Researcher: The target is a bacterial thiol:disulfide interchange protein DsbD N-terminal domain-containing protein: MTSLVAACLIAAPAIAETDAHADAAKAYKIETSPSSLKIKKGEKGQAKVTVVPRSDAHVSPEAPLSVTVSAGPALELPKQKLGRPDAKATEGKGVEFEVPFVGKQPGKDELKAQITFFICTEKLCERQKREVALAVVVE

The starting antibody Fv, numbered sequentially along each chain, is: VH: EVQLVESGGGLVQPGGSLRLSCAASGFTSSYDGIHWVRQAPGKGLEWVAYIMNGTRYTYYADSVKGRFTISADTSKNTAYLQMNSLRAEDTAVYYCARPDSEYSPEGFSYWGQGTLVTVSS VL: DIQMTQSPSSLSASVGDRVTITCRASQSIDDDLAWYQQKPGKAPKLLIYSADNLESGVPSRFSGSRSGTDFTLTISSLQPEDFATYYCQQYENFSYTFGQGTKVEIK

Folding the sequences together gives this model.
Amino acid sequence: MTSLVAACLIAAPAIAETDAHADAAKAYKIETSPSSLKIKKGEKGQAKVTVVPRSDAHVSPEAPLSVTVSAGPALELPKQKLGRPDAKATEGKGVEFEVPFVGKQPGKDELKAQITFFICTEKLCERQKREVALAVVVE
Amino acid sequence: EVQLVESGGGLVQPGGSLRLSCAASGFTSSYDGIHWVRQAPGKGLEWVAYIMNGTRYTYYADSVKGRFTISADTSKNTAYLQMNSLRAEDTAVYYCARPDSEYSPEGFSYWGQGTLVTVSS
Amino acid sequence: DIQMTQSPSSLSASVGDRVTITCRASQSIDDDLAWYQQKPGKAPKLLIYSADNLESGVPSRFSGSRSGTDFTLTISSLQPEDFATYYCQQYENFSYTFGQGTKVEIK
């Protein structure tokens, strides 16, 4: 009597790709400068945009990282695009950008910044693209 | 001087295996990762795989999942594409490519010149 | 996966003509689209990123635009060196899908 040893194929767990993108979106928050900034015509200002990861997450130090900035007619933007050379690493494994602007003419305006980054945890690393807006008043 | 150089292409029988290499040089960092893109003779471009820097995040096109494995050796600034269970439709020129890391436009700014893989009897 | 439908598949034009190539995404990809030029026997070359941003060193006769999920590459005055095949590519997600390509032939 010959015994056949059945080869046991270990099936990979049938765990569907759970909502990795939605899970990644919960792994950080975006902090900005105060929502209202007041400057005079010709005065220089800057806004901070910070990705603050959860303790078990980090912003990828190597994947694409950028900020695209726009504003209305009351502001002048010295830089409309920021990249890794403009980024500062934070103690919480996040990144911070300082977005410069200059008062151009009296009025209320909105500084918009779109940040693209990759957020990584033990199990995933996902591309994120978020837009923030800051109210600025030029006097 | 920035350069990507593929190697390891050749003729292989259906069901066979082949390993491609993509050597990177002149970059300030190899951490942006490497993509593989292929082009069958007379056909368009098809994205194949991506390995993200940090080394353990990998992504594959559905057409190659379970058969191809991308890996990297950061000490050699080299990415690899292990191709198993090769089929005739895998016949293509294989390019490695990557974005510019400094301002990361995410388009593939850098491409190698390609290596030909032919899968036939 | 996001499908990228490119048209036309080929066209013939004369030097100086305005050429328009379109690419449609099967779902929203924001502005996460690149255009590439590929000449025979060569690797692709990036022309446009983020739908309408010109890559450094690319001639200003190339431009990109977006309307919803429809993307357009325009060559304002076709030159002899523009004979090539053009591809769009989405990078909104990890499928990195290319369009099928458009071959531009110079008469």

Modeller: All structures and binding outcomes here are computed predictions, not laboratory measurements.

Researcher: The first round is heavy D32Y/E102R. Heavy Asp32 grazes target Glu62 and Ala63, while heavy Glu102 rests against target Pro85 and shares a backbone hydrogen bond with target Arg84. What happens?

Modeller: Predicted binding is greatly reduced. Heavy Tyr32 still grazes target Glu62, and heavy Arg102 keeps the backbone bond but leaves target Pro85. Light Tyr49 also loses its hydrogen bond to target Lys81. A positive charge near target Arg84 may be unfavorable.

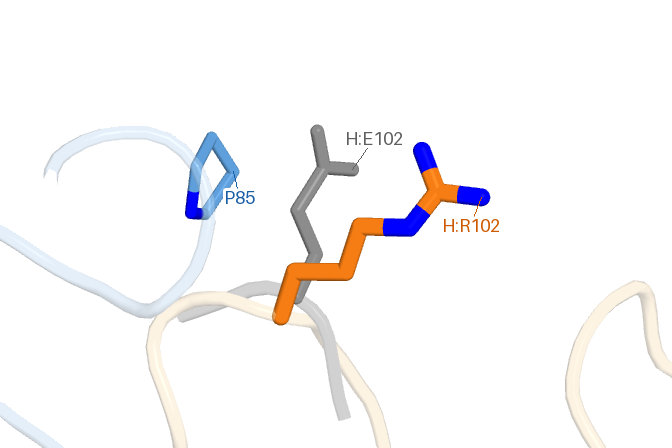
Heavy E102R beside target Pro85, with the old side chain gray, the new one orange and the target blue. In every panel, a dashed line is a polar contact in that particular model; a bond that most other predictions lack is treated as absent in the text.

Researcher: What about heavy Y59L with light D30T/D31V? Heavy Tyr59 hydrogen-bonds to the backbone of target Cys125, and both light aspartates form salt bridges with target Lys129.

Modeller: It ranks far lower, with no reliable placement on the target. Leucine lacks the hydroxyl, and threonine and valine lack the charge, so lost polar pairing is a likely cause.

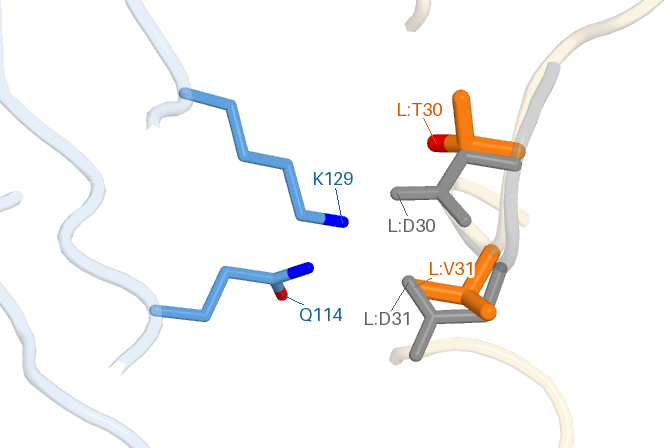
Light D30T/D31V overlaid on the baseline pose, near target Gln114 and Lys129.

Researcher: Next is heavy D32A/R56L with light Y91S. Heavy Arg56 hydrogen-bonds to the backbone of target Glu122. Heavy Asp32 skims target Glu62 and Ala63, and light Tyr91 skims target Arg127.

Modeller: Predicted binding is sharply reduced, and the pose is uncertain. Leucine cannot replace the arginine's hydrogen bond, though the smaller side chains elsewhere might also unsettle their loops.

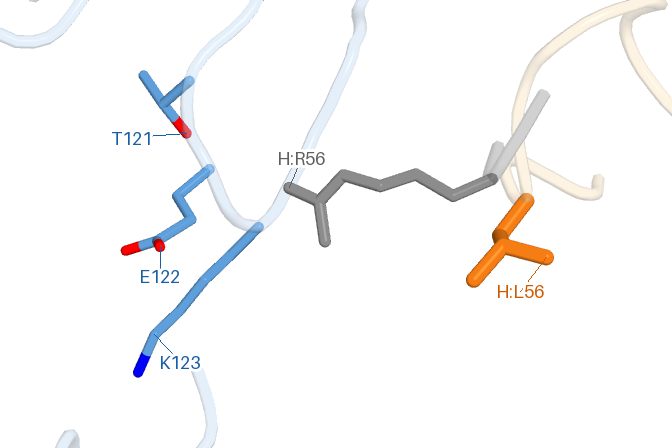
Heavy R56L with target Thr121, Glu122 and Lys123.

Researcher: And heavy S104D/E106D, in CDR-H3? Both original residues lie against target Pro64, and heavy Glu106 forms a salt bridge with target Arg127.

Modeller: This ranks far below the baseline. No dependable pose emerges, but an added charge beside the nonpolar proline, or the shorter acid's reach, could be responsible.

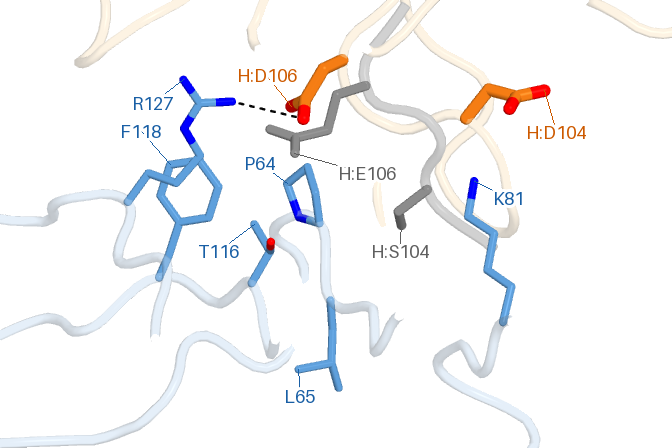
Heavy S104D/E106D near target Pro64, Lys81 and Arg127.

Researcher: Heavy N53H/E106Q changes that same glutamate, plus a CDR-H2 asparagine that brushes target Glu62. How does it fare?

Modeller: Predicted binding is much reduced, with no trustworthy pose. Glutamine is about as long as glutamate but neutral, so losing the salt bridge to target Arg127 is plausible. The histidine may contribute too.

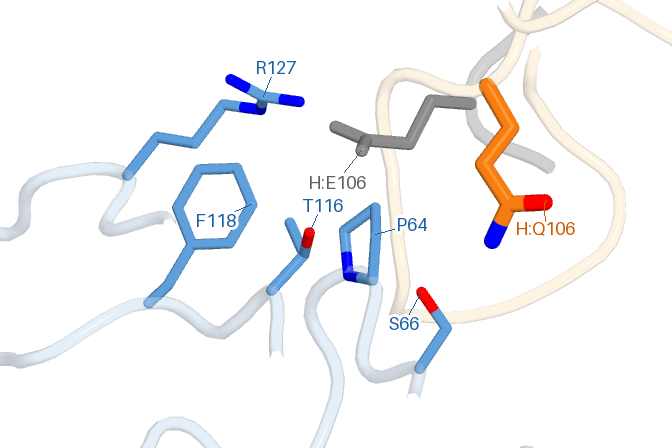
Heavy E106Q superimposed on the baseline pose, near target Pro64 and Arg127.

Researcher: Take heavy Y103L/S104G with light Y49F. Heavy Tyr103 covers target Leu82, Gly83 and Pro85, heavy Ser104 meets target Pro64, and light Tyr49 hydrogen-bonds to target Lys81.

Modeller: The design ranks much lower and cannot be placed reliably. Phenylalanine lacks the bonding hydroxyl, while removing a ring and introducing glycine may loosen CDR-H3.

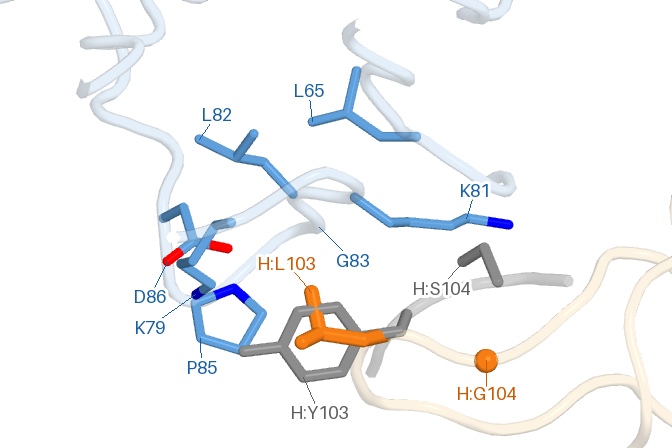
Heavy Y103L/S104G with target Leu82, Gly83 and Pro85.

Researcher: What does heavy M52W/E106D do? Heavy Met52 sits against target Phe118 and Cys125, and heavy Glu106 against target Pro64 and Arg127.

Modeller: It greatly reduces predicted binding and leaves the pose unresolved. Tryptophan may be too bulky here, and aspartate may be too short.

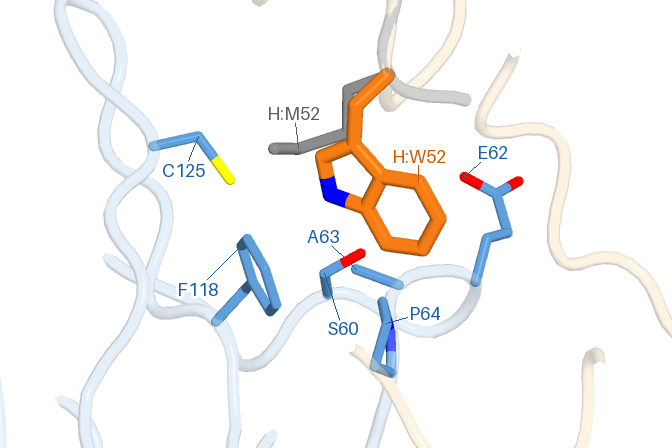
Heavy M52W overlaid on the baseline pose, among target Ala63, Phe118 and Cys125.

Researcher: Now heavy Y31N/M52F with light N53E. Besides that methionine, it changes heavy Tyr31, which grazes target Glu62, and light Asn53, which hydrogen-bonds to target Lys81.

Modeller: It ranks lower, so the starting design remains the baseline. Light Glu53 gains a salt bridge to target Lys81, but heavy Asn31 has no lasting contact. Heavy Phe52 keeps target Cys125 and trades Phe118 for Ala63. Heavy Asp32 now lies near target Glu62, and that repulsion may offset the new bridge.

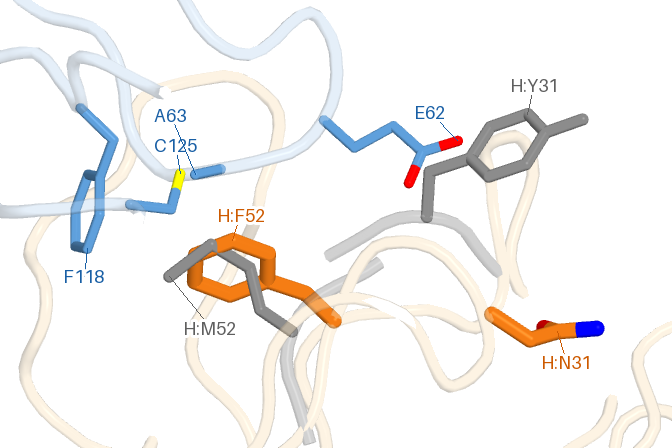
Heavy Y31N/M52F with target Glu62, Ala63, Phe118 and Cys125.

Researcher: How about heavy Y31K/N53E with light N53D? Both original heavy residues only brush target Glu62, and light Asn53 has its hydrogen bond to target Lys81.

Modeller: Predicted binding is improved, and this becomes the baseline. Heavy Lys31 settles against target Glu62. Heavy Glu53 hydrogen-bonds to target His58 and Ser60, lies against His58, Pro61 and Glu62, and bonds to Glu62 through its backbone. Light Asp53 forms a salt bridge with target Lys81. Better charge matching and a closer fit to this target loop probably help, though no single change can take the credit.

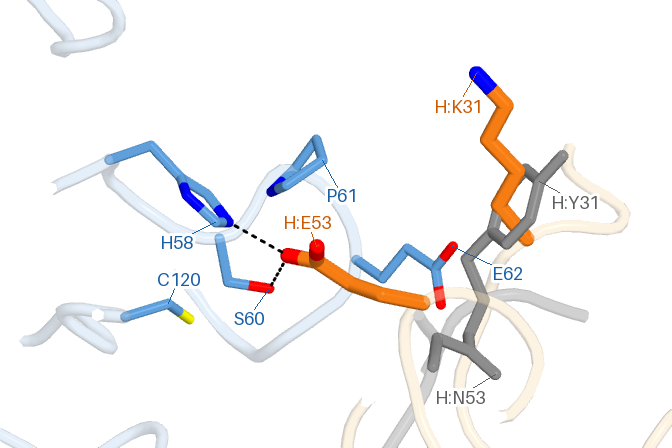
Heavy Y31K/N53E with target His58, Ser60, Pro61 and Glu62.

Researcher: From there comes heavy G33R/Y57Q with light D30N. Heavy Gly33 skims target Glu62, and light Asp30 pairs with target Lys129. Heavy Tyr57 lies across target His58, Cys120, Lys123, Leu124 and Cys125 and bonds to the backbone of Thr121.

Modeller: That ranks far lower, without a credible pose. Glutamine probably cannot replace the broad ring, asparagine gives up the charge, and arginine may crowd the glycine's site.

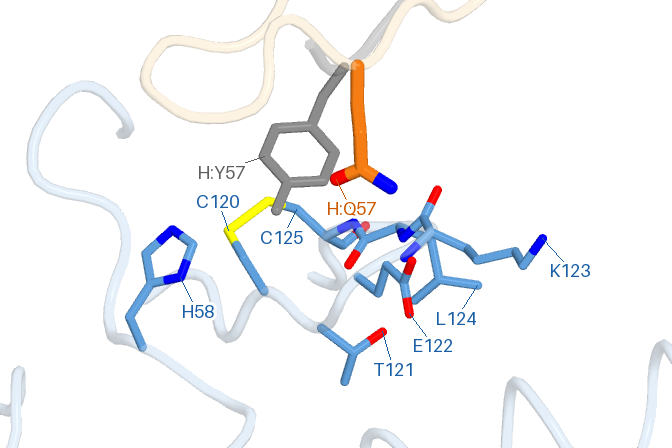
Heavy Y57Q laid over the baseline pose, beside target His58 and Cys120 through Cys125.

Researcher: And heavy E106D with light D31E? Heavy Glu106 contacts target Pro64 and Arg127, while light Asp31 pairs with target Lys129.

Modeller: Predicted binding is reduced. Both salt bridges survive, light Glu31 adds a hydrogen bond to target Gln114, and heavy Met52 reaches target Ala63. Heavy Asp106, however, loses target Pro64, suggesting that glutamate's length matters as well as its charge.

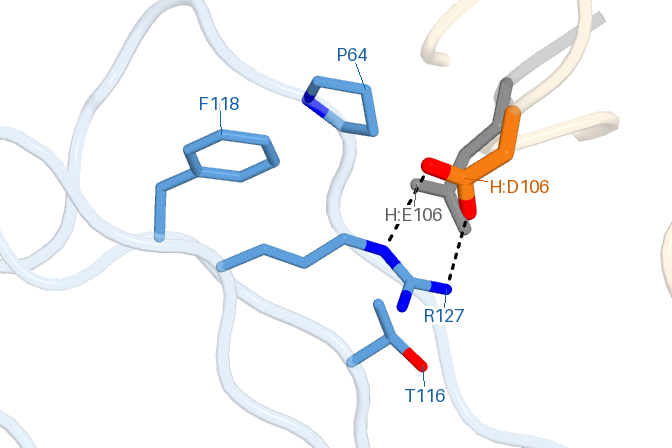
Heavy E106D with target Pro64, Thr116, Phe118 and Arg127.

Researcher: Next is heavy Y50P/Y57P with light D30L. Heavy Tyr50 grazes target Ala63 and Pro64, heavy Tyr57 covers the stretch around target Leu124, and light Asp30 pairs with target Lys129.

Modeller: It ranks below the baseline. Neither proline holds a contact, and light Leu30 merely brushes target Lys129. Heavy Ser30 and Asp32 gain contact with target Glu62, but heavy Glu53 loses its bonds to target Ser60 and Glu62, and light Asp32 its packing against target Arg127. The prolines may distort CDR-H2.

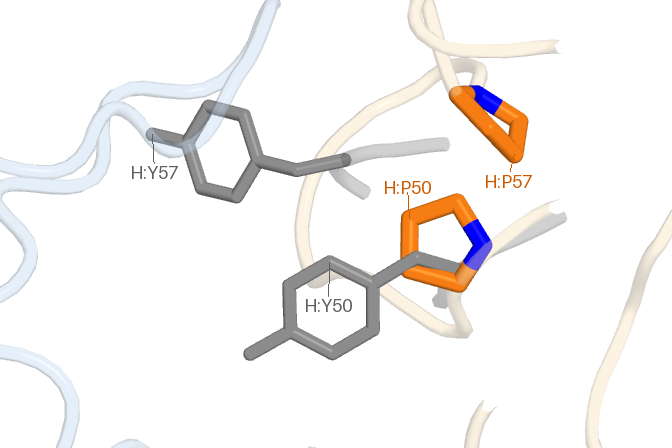
Heavy Y50P/Y57P, with the baseline binder overlaid on the new pose.

Researcher: What of heavy E53D with light E92L? Heavy Glu53 bonds to target His58, Ser60 and Glu62, whereas light Glu92 just reaches target Arg127.

Modeller: Predicted binding is reduced. Light Leu92 gains a backbone bond to target Arg127, and heavy Met52 meets target Ala63. Heavy Asp53 keeps its backbone bond but loses target His58 and Ser60, and its charge sits near target Glu62. The shorter acid seems to exchange hydrogen bonds for repulsion.

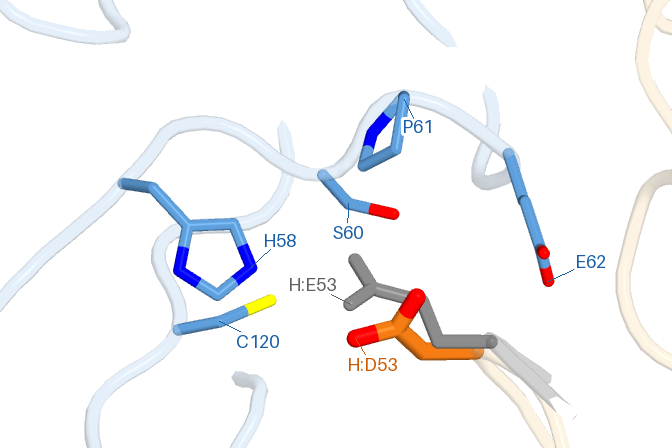
Heavy E53D with target His58, Ser60 and Glu62.

Researcher: Consider light D32L/F94Y/Y96L. Light Asp32 forms salt bridges with target Arg127 and Lys129. Light Phe94 rests on target Phe118, Cys125 and Glu126, and light Tyr96 grazes target Phe118.

Modeller: The variant ranks lower. Light Leu32 still touches target Arg127, which gains contacts from heavy Glu106 and light Glu92, but the aspartate's bridges are gone. Light Tyr94 trades target Phe118 for His21 and bonds to the Cys125 backbone, while light Leu96 has no stable contact. The lost charge pairing may outweigh the gains.

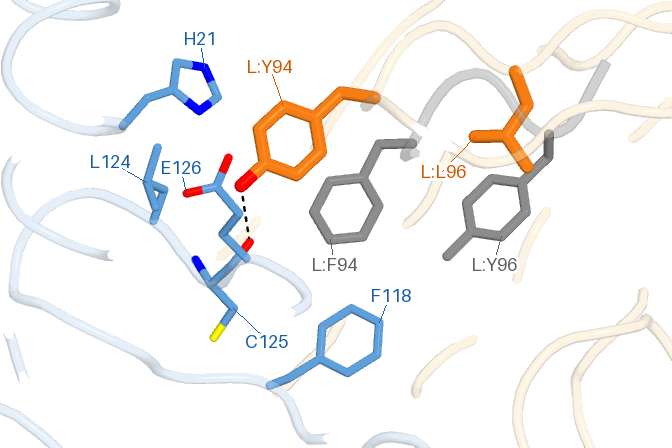
Light F94Y/Y96L with target His21, Phe118, Cys125 and Glu126.

Researcher: What about heavy M52L/S101T? Heavy Met52 sits against target Phe118 and Cys125, and heavy Ser101 skims target Glu62, Leu65 and Arg84.

Modeller: It ranks higher and becomes the baseline. Heavy Leu52 leaves target Phe118 and nestles against Glu62, Ala63 and Cys125, while heavy Thr101 only grazes target Arg84. Compact leucine may fit better than the aromatic residues tried here, although each came with other changes, and threonine could help shape its loop.

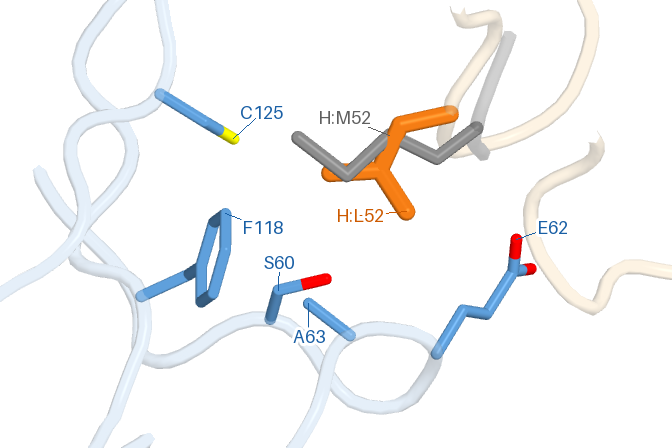
Heavy M52L with target Glu62, Ala63, Phe118 and Cys125.

Researcher: Then comes heavy G33N/P105V with light Y91Q. Heavy Pro105 lies against target Pro64, heavy Gly33 brushes target Glu62, and light Tyr91 brushes target Arg127.

Modeller: Predicted binding is greatly reduced. Heavy Asn33 bonds to the backbone of target Glu62, and light Gln91 stays marginal. Heavy Val105 loses target Pro64, which heavy Pro99 now meets, and heavy Glu102 leaves target Pro85. The original proline's rigidity may hold CDR-H3 in shape.

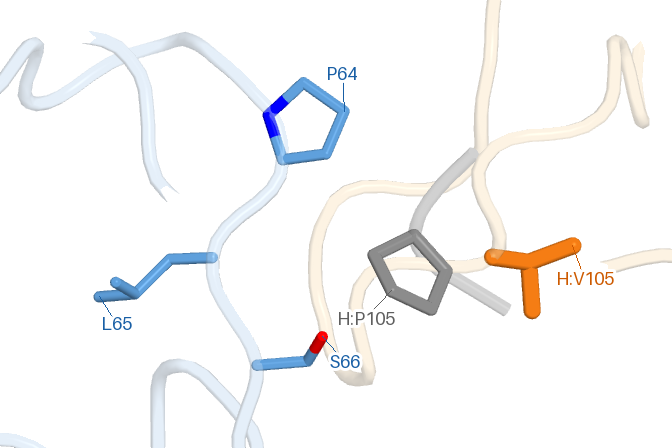
Heavy P105V with target Pro64, Leu65 and Ser66.

Researcher: And heavy Y57K with light Y91M? Heavy Tyr57 spans target Cys120, Lys123, Leu124 and Cys125 and bonds to the Thr121 backbone. Light Tyr91 skims target Arg127.

Modeller: It ranks far lower, and its placement is uncertain. Lysine lacks the flat ring and may be repelled by target Lys123, though the light change could matter too.

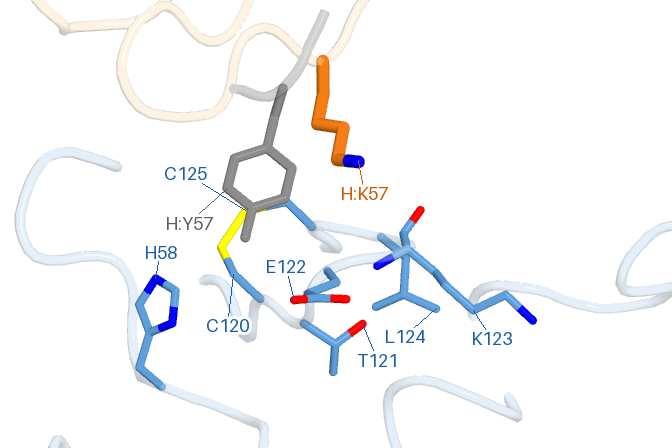
Heavy Y57K with target His58 and Cys120 through Cys125.

Researcher: Which design is best overall?

Modeller: The one carrying heavy Y31K/M52L/N53E/S101T and light N53D, which ranks far above the start and has a confidently predicted interface: VH: EVQLVESGGGLVQPGGSLRLSCAASGFTSSKDGIHWVRQAPGKGLEWVAYILEGTRYTYYADSVKGRFTISADTSKNTAYLQMNSLRAEDTAVYYCARPDTEYSPEGFSYWGQGTLVTVSS VL: DIQMTQSPSSLSASVGDRVTITCRASQSIDDDLAWYQQKPGKAPKLLIYSADDLESGVPSRFSGSRSGTDFTLTISSLQPEDFATYYCQQYENFSYTFGQGTKVEIK

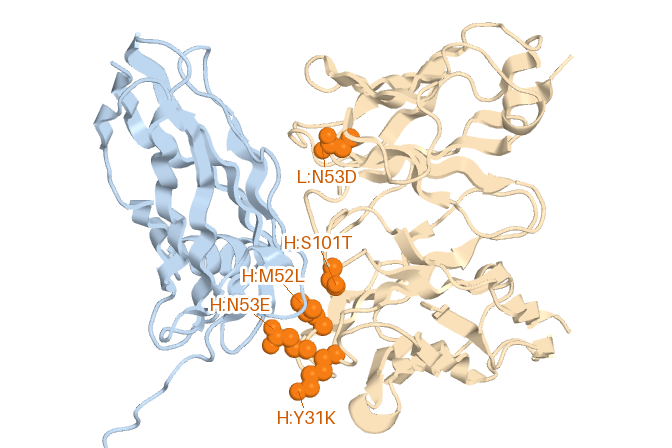
The final complex, with the target pale blue, the binder pale orange and side chains that differ from the start as orange spheres.

Researcher: So what does this target want from a binder?

Modeller: The predictions favor acids facing its basic residues: light Asp30 and Asp32 at target Lys129, light Asp32 and heavy Glu106 at target Arg127, and light Asp53 at target Lys81. Length appears to matter, with glutamate preferred at heavy 53 to reach target His58 and Ser60, and at heavy 106 to touch target Pro64.

Around target Cys125, they favor compact, nonpolar heavy Leu52, aromatic light Phe94, and heavy Tyr57 and Tyr59, which bond to the target's backbone. Heavy Pro105 and Glu102 cover target Pro64 and Pro85, respectively.

They disfavor neutralizing those acids, shortening heavy Glu53 or Glu106, replacing heavy Tyr57 or Pro105, and putting an aromatic ring at heavy 52. Since every round combines changes, each of these preferences remains an inference.